# A three-helix minibinder against a lasso peptide B2 protein

A tryptophan stands out on the leucine-rich helical surface that forms this site, with arginines along its edges. The target is the lasso peptide biosynthesis B2 protein from Deinococcus, or possibly one domain of it.

Target sequence: LRRRARWLPRLLPDALAALLAVRAGGDPRRPLARWTPAASAPVRLPLDTLEDVVGAAAWLTRLLYPRSWRGACVPRAYATYRALRRRGHPVFFISGVARGGGGVHGHAWVEDDRGGFDAFGEPLNRLRFQEVFRFPAGPEPWASAPPAPAPARPPA

Starting binder, 64 residues: SRDMEMAELLYEAIKKMAKDNPDAQKIADLIYEFAKARHAGDEEKAKKLIDELVELVKEIAKSR

Co-folded model of the target and the binder:
């Protein structure tokens, strides 16, 4: 907790940028592209540093959003994406959908190039959610509403 | 609560690390007031405070 607390002021700009992006709305590619460095040698952060950064970003987004806000995963993923990309660690912003509980549920998270990374305390989001969007570039454009039916095209 | 503990830690950290930055001080104050309003269950005040924070951050980004 205290080690993670040292990260809070360092990540505050990332959490604020995420807040502005969520409030602006629109195409997520625009803020994500703005936060992605054009070219640089990747920096692989140690795992305990990644856990501290991810945890601090989650706490900051909890502080900045009402408890009733269902979309809190998007600002967390935004803040985490910006924080890691600014520190040279390559990551993907991913969102997916799942059906259950009487509807379609969306979720957003980040993964690095090792895969399987769960930034928000839910292990292996890929077991629960079907990916429908990723940045940088995925095979499918972001859909405007949650009908991401699996196979208008063959999966890769 | 855990949320208020984290809000206090953030507030103290910003006051120390950015004591010569008045914009950072204003941001810290607004975030702390938001956390207090949310903790008290005052959703109307919390919504007003987060709107003020968004406008402040937009103004700071525009000027520098």
């Amino acid at each position: 907790l205290r080690r993670r607390a040292r990260w809070l002021p360092r990540l505050l700009p990332d959490a604020l940028a995420a807040l502005l992006a969520v409030r602006a709305g629109g195409d997520p590619r625009r803020p994500l592209a703005r936060w992605t460095p054009a070219a640089s040698a990747p920096v692989r952060l140690p795992l305990d540093t990644l856990e501290d950064v991810v945890g601090a970003a989650a706490w900051l987004t909890r502080l900045l959003y009402p408890r009733s806000w269902r979309g809190a995963c998007v600002p967390r993923a935004y803040a985490t994406y910006r924080a890691l990309r600014r520190r040279g660690h390559p990551v993907f912003f991913i969102s997916g959908v799942a059906r259950g509980g009487g509807g379609v549920h969306g979720h957003a998270w980040v993964e690095d190039d090792r895969g399987g990374f769960d930034a928000f305390g839910e292990p292996l989001n890929r077991l629960r959610f079907q990916e429908v969007f990723r940045f940088p570039a995925g095979p499918e454009p972001w859909a405007s509403a949650p009908p991401a039916p699996a196979p208008a095209r063959p999966p890769a | 609560s855990r949320d208020m503990e984290m809000a206090e830690l953030l507030y103290e950290a910003i006051k120390k690390m950015a004591k010569d930055n008045p914009d950072a001080q204003k941001i810290a104050d607004l975030i702390y007031e938001f956390a207090k309003a949310r903790h008290a269950g005052d959703e109307e005040k919390a919504k007003k405070l987060i709107d003020e924070l968004v406008e402040l951050v937009k103004e700071i980004a525009k000027s520098r």

All structures and outcomes here come from computation, and none has been checked by experiment. Each trial alters the best design so far, called the parent sequence, and is compared with it. Replacements are always in the binder.

## Trial 1: Lys58Arg

Lys58Arg is predicted to be tolerated, without a gain, so the parent sequence stays. In helix 3, lysine only grazes target Leu20, and arginine grazes Leu20 and Arg23. Exchanging long, positive side chains probably matters little at this margin.

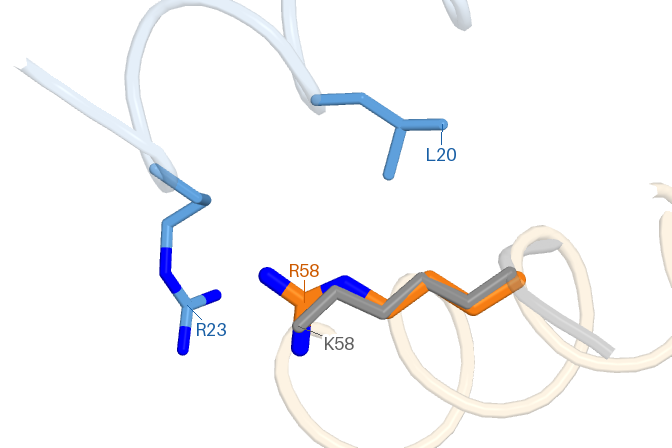
Lys58Arg near target Leu20 and Arg23, with the old side chain gray, the new one orange and target residues blue. Here and below, any dashes link polar atoms that lie close in one sampled model; only those that persist from model to model count as bonds in the text.

## Trial 2: Lys58His

Lys58His ranks lower and is dropped. Histidine rests against target Leu20, which lysine hardly reaches, so the contacts do not explain the decline.

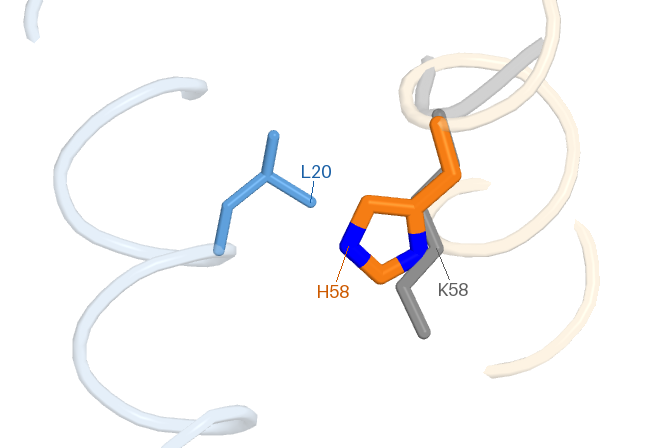
Lys58His beside target Leu20.

## Trial 3: Ile31Arg and Phe34Glu

With Ile31Arg and Phe34Glu, predicted binding is far weaker, and both are discarded. In the parent's helix 2, Ile31 meets target Leu12 and Leu64, while Phe34 covers Leu63, Leu64 and Tyr65. The variant has no reliable pose. Burying charges against this nonpolar patch is probably costly, though neither replacement is tested alone.

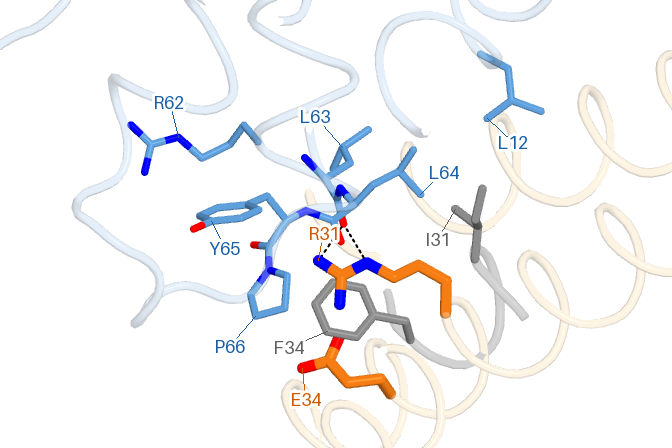
Ile31Arg and Phe34Glu with target Leu12 and the stretch from Arg62 to Pro66.

## Trial 4: Val57Ile

Val57Ile leaves predicted binding about level and is not kept. Both side chains touch target Leu16 and Leu20 from helix 3, suggesting room for an extra carbon. Elsewhere, gains such as binder Glu43 reaching target Pro66 and Arg67 may offset lost packing by binder Leu10 and Leu53.

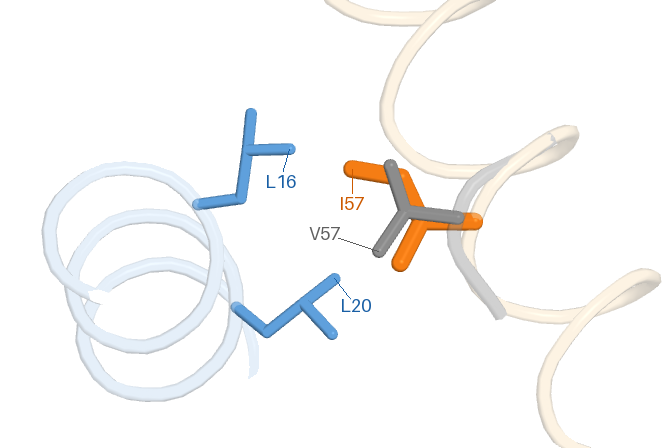
Val57Ile against target Leu16 and Leu20.

## Trial 5: Asp3Gly and Ala13Asp

Together, Asp3Gly and Ala13Asp are expected to reduce affinity sharply, and neither is retained. In helix 1, Asp3 forms salt bridges with target Arg62 and Arg67, whereas glycine merely brushes Leu63. Asp13 still meets target Pro9, but puts a charge where alanine offers a methyl group. Either change could be responsible.

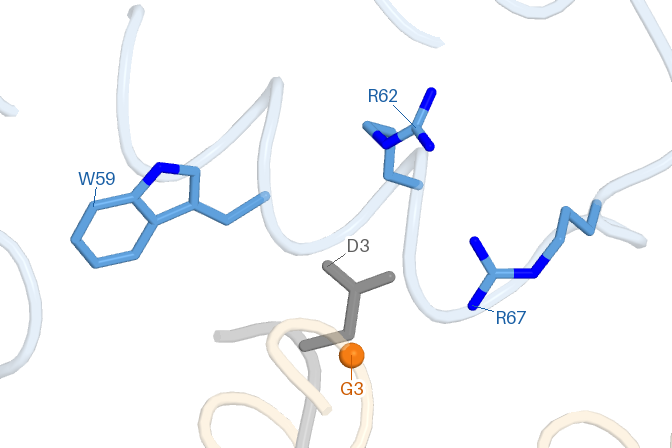
Asp3Gly with target Trp59, Arg62 and Arg67.

## Trial 6: Leu10Val and Lys58Glu

The variant carrying Leu10Val and Lys58Glu ranks far lower and is set aside. It cannot be placed on the target with confidence. Valine may fill less of the space that Leu10, in helix 1, occupies against target Leu8 and Leu60, but the charge reversal at peripheral position 58 could also contribute.

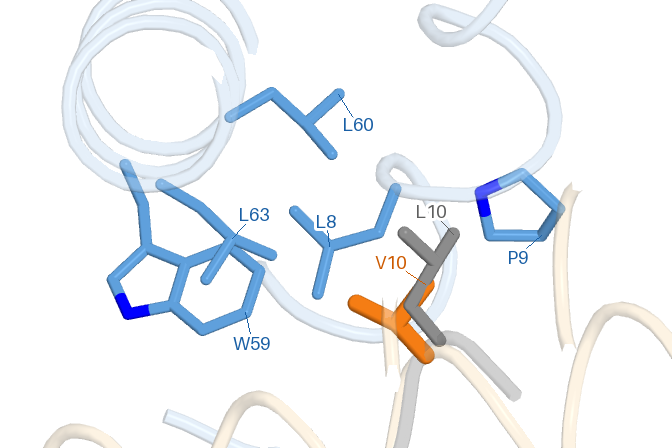
Leu10Val near target Leu8, Pro9 and Leu60.

## Trial 7: Arg38Trp and Val57Phe

Arg38Trp with Val57Phe is predicted to bind much worse, so the parent sequence stands. Arg38, in helix 2, hydrogen-bonds to the backbone of target Arg62 and Tyr65; tryptophan gives this up and lies against Pro66 and Trp69. Phe57 adds target Ala17 to valine's contacts. Lost hydrogen bonds are a plausible cause, as is crowding at position 57.

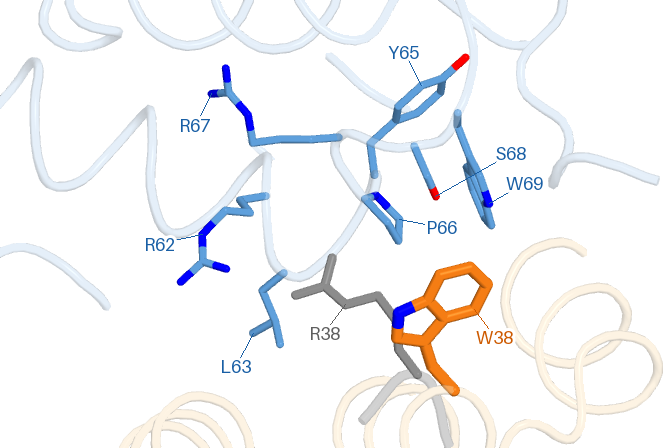
Arg38Trp with target Arg62, Tyr65, Pro66 and Trp69.

## Trial 8: Leu10Ile

Leu10Ile is predicted to be severely damaging and is rejected. Isoleucine keeps leucine's partners, target Leu8 and Leu60, while binder Leu53 loses target Leu16. These contacts hardly account for so large a drop. Branching next to the backbone, a feature shared with valine, may suit this helical position poorly.

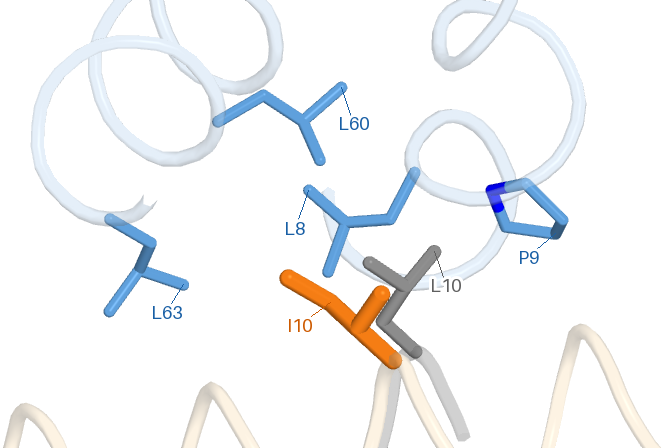
Leu10Ile against target Leu8 and Leu60.

## Trial 9: Leu9Val

Predicted binding is essentially unchanged by Leu9Val, which is not carried forward. Valine, in helix 1, settles against target Ala5, which leucine only skims. Binder Arg2 also nears target Arg62, and their like charges may cancel any benefit.

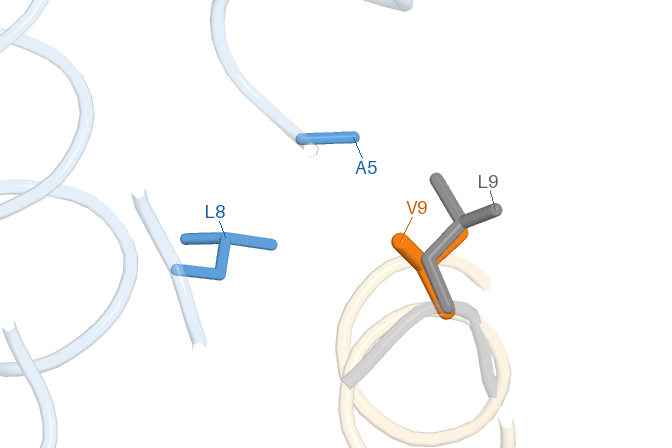
Leu9Val beside target Ala5 and Leu8.

## Trial 10: Leu53Tyr

Leu53Tyr ranks far below the parent sequence and is dropped. Leucine contacts target Leu16 from helix 3, but tyrosine yields no dependable pose. Its large ring and hydroxyl may not fit this nonpolar space.

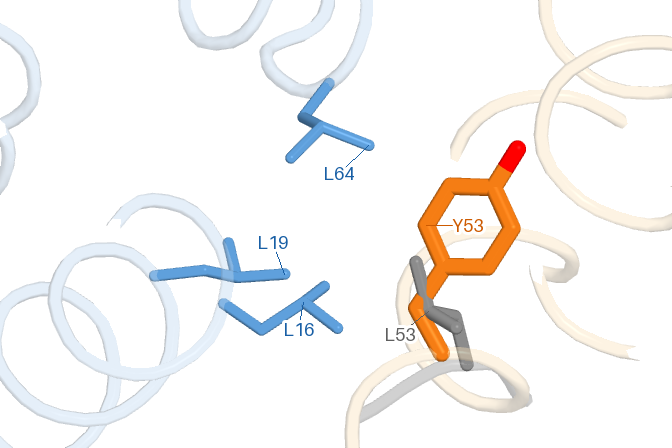
Leu53Tyr near target Leu16, Leu19 and Leu64.

## Trial 11: Leu53Gln

Leu53Gln is expected to reduce affinity greatly and is also discarded. Leucine's contact with target Leu16 again gives way to an uncertain pose. Glutamine is near leucine in size but polar, so the two trials suggest a need for a compact, nonpolar side chain, perhaps partly to support the binder's own fold.

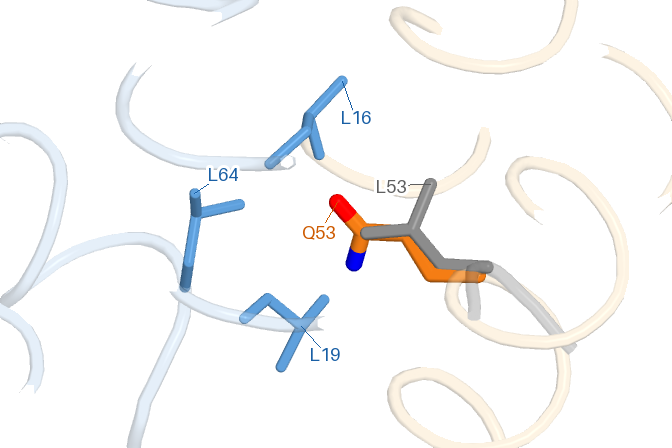
Leu53Gln near target Leu16, Leu19 and Leu64.

## Trial 12: Leu10Met and Ile14Leu

Leu10Met plus Ile14Leu is predicted to bind worse, and the pair is not kept. In helix 1, Met10 adds target Trp59 to Leu8 and Leu60, and Leu14 adds Pro9 to Leu12. Binder Ile27, however, loses target Leu16. The new shapes may shift how the helices sit, though their separate effects are unknown.

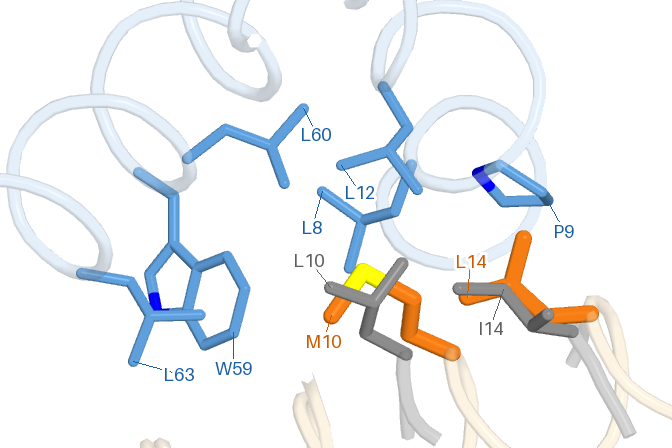
Leu10Met and Ile14Leu with target Leu8, Pro9, Leu12, Trp59 and Leu60.

## Trial 13: Arg2His and Phe34Trp

Arg2His and Phe34Trp together make predicted binding much weaker and are rejected. No trustworthy pose emerges. In the parent, Arg2 only grazes target Trp59, while Phe34 lies against Leu63, Leu64 and Tyr65. That makes tryptophan's bulk the likelier cause, although it is not isolated.

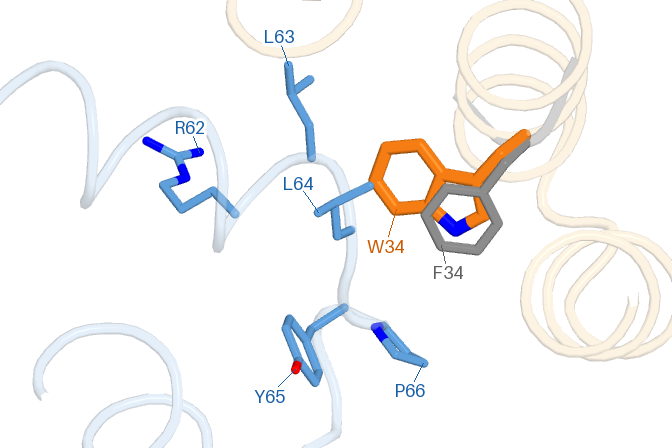
Phe34Trp, laid onto the parent's pose, with target Leu63, Leu64 and Tyr65.

## Trial 14: Ile14Trp

Ile14Trp ranks lower, and isoleucine stays. Tryptophan extends the contact with target Leu12 to Pro9 and Pro13. As with the variant containing Leu14, wider contact brings no reward, perhaps because isoleucine's shape fits better.

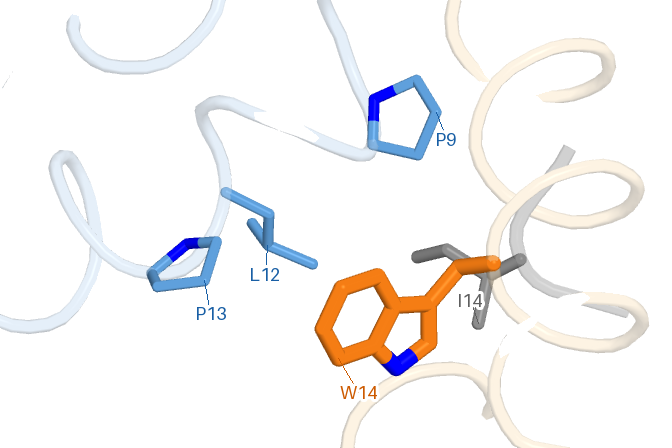
Ile14Trp against target Pro9, Leu12 and Pro13.

## Trial 15: Ile50Glu

Ile50Glu is predicted to be damaging and is set aside. In helix 3, glutamate trades packing against target Leu19 and Leu64 for a salt bridge with Arg23, and binder Leu10 loses target Leu60. The charge pair apparently does not repay the lost nonpolar contact.

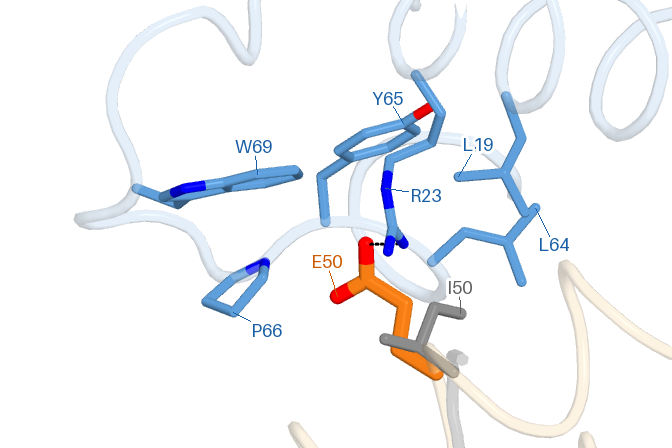
Ile50Glu with target Leu19, Arg23 and Leu64.

## Trial 16: Asp51Trp

Predicted binding is weaker with Asp51Trp, which is dropped. Aspartate in helix 3 forms a salt bridge with target Arg23; tryptophan only leans on that residue. Binder Glu43 gains hydrogen bonds to target Arg67 and Ser68, while binder Leu10 loses target Leu60. Arg23 seems better served by an opposite charge here.

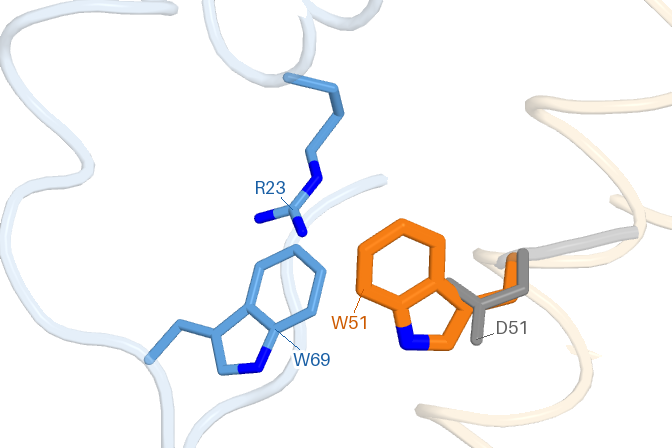
Asp51Trp beside target Arg23 and Trp69.

## Trial 17: Arg38Lys

Arg38Lys is expected to enhance affinity and enters the parent sequence. Lysine keeps the hydrogen bonds to the backbone of target Arg62 and Tyr65, and turns packing against Leu63 into another backbone hydrogen bond. It still touches Pro66, and the close approach to positively charged Arg67 disappears. Its compact ammonium group probably suits the carbonyls exposed at this helix end, with less repulsion.

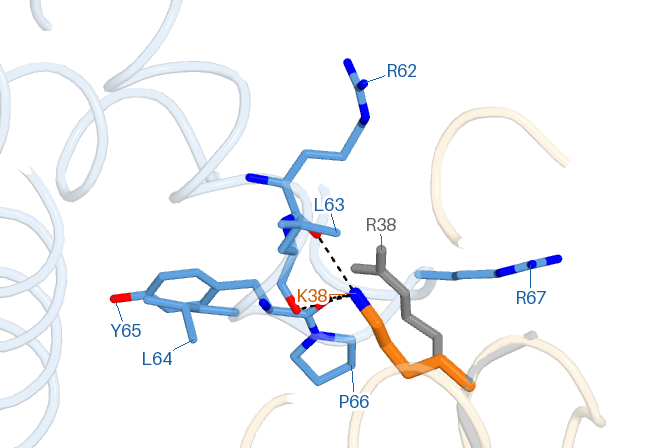
Arg38Lys with the target stretch from Arg62 to Arg67.

## Trial 18: Met6Tyr and Val54Trp

Met6Tyr with Val54Trp ranks far below the new parent sequence, and both are discarded. The variant's placement is unreliable. In the parent, Met6 in helix 1 meets target Ala5, Leu8 and Trp59, and Val54 in helix 3 meets Leu19 and Arg23. Either aromatic ring may be too bulky.

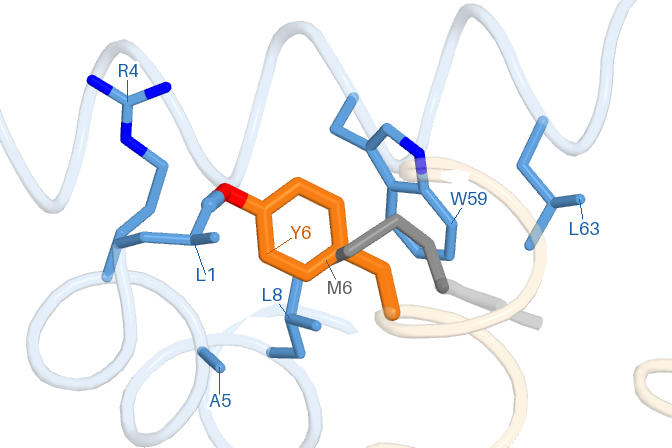
Met6Tyr near target Ala5, Leu8 and Trp59.

## Trial 19: His39Glu and Gly41Asp

His39Glu with Gly41Asp is predicted to bind better, and both are carried forward. His39, in helix 2, scarcely reaches target Arg67, and Gly41, in the following loop, has no consistent partner. Both new acids form salt bridges with Arg67, which also gains a hydrogen bond with the backbone of binder Lys38. Charge complementarity likely explains the gain, but the credit cannot be divided.

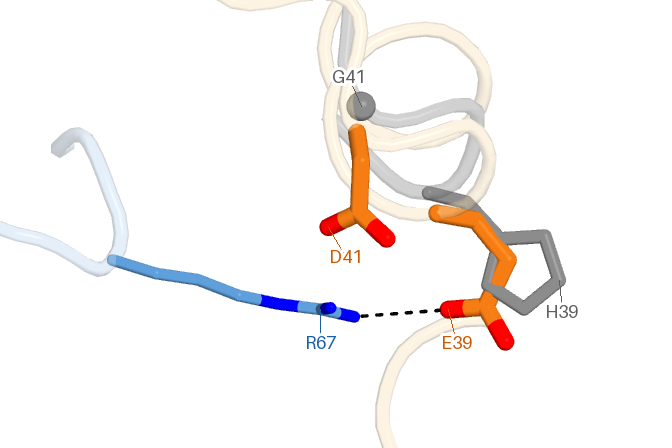
His39Glu and Gly41Asp around target Arg67.

## The final design

The best design combines Arg38Lys, His39Glu and Gly41Asp. It ranks far higher than the start, and its modelled interface is confident.

Final sequence: SRDMEMAELLYEAIKKMAKDNPDAQKIADLIYEFAKAKEADDEEKAKKLIDELVELVKEIAKSR

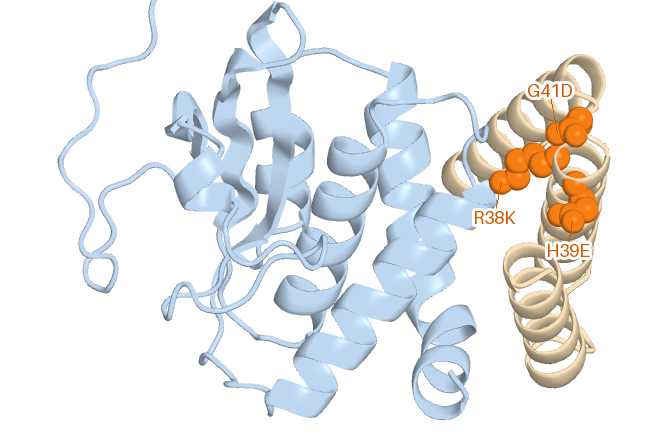
The final complex, with the target pale blue, the binder pale orange and side chains that differ from the start as orange spheres.

## What the target wants

The predictions favor a closely fitted nonpolar center. Binder Met6, Leu10, Ala13, Ile14 and Met17 cover target Leu8, Pro9, Leu12, Trp59 and Leu60. Binder Ile27, Ile31, Phe34, Ile50, Val54 and Val57 cover the leucines from Leu12 to Leu20, along with Leu63, Leu64 and Tyr65. Leucine is preferred at binder position 10, and also at 53, even though that residue makes no firm target contact in the final model.

At the edges, the predictions favor acids facing the target's arginines: binder Asp3 toward Arg62 and Arg67, Glu39 and Asp41 toward Arg67, and Asp51 toward Arg23. Binder position 38 does best with lysine, hydrogen-bonding to the target backbone where a helix turns into a loop.

They argue against polar or charged groups in the center, larger aromatic replacements, and isoleucine at position 10. Conservative changes at positions 9, 57 and 58 are predicted to be tolerated, but touching more of the target does not by itself improve a design.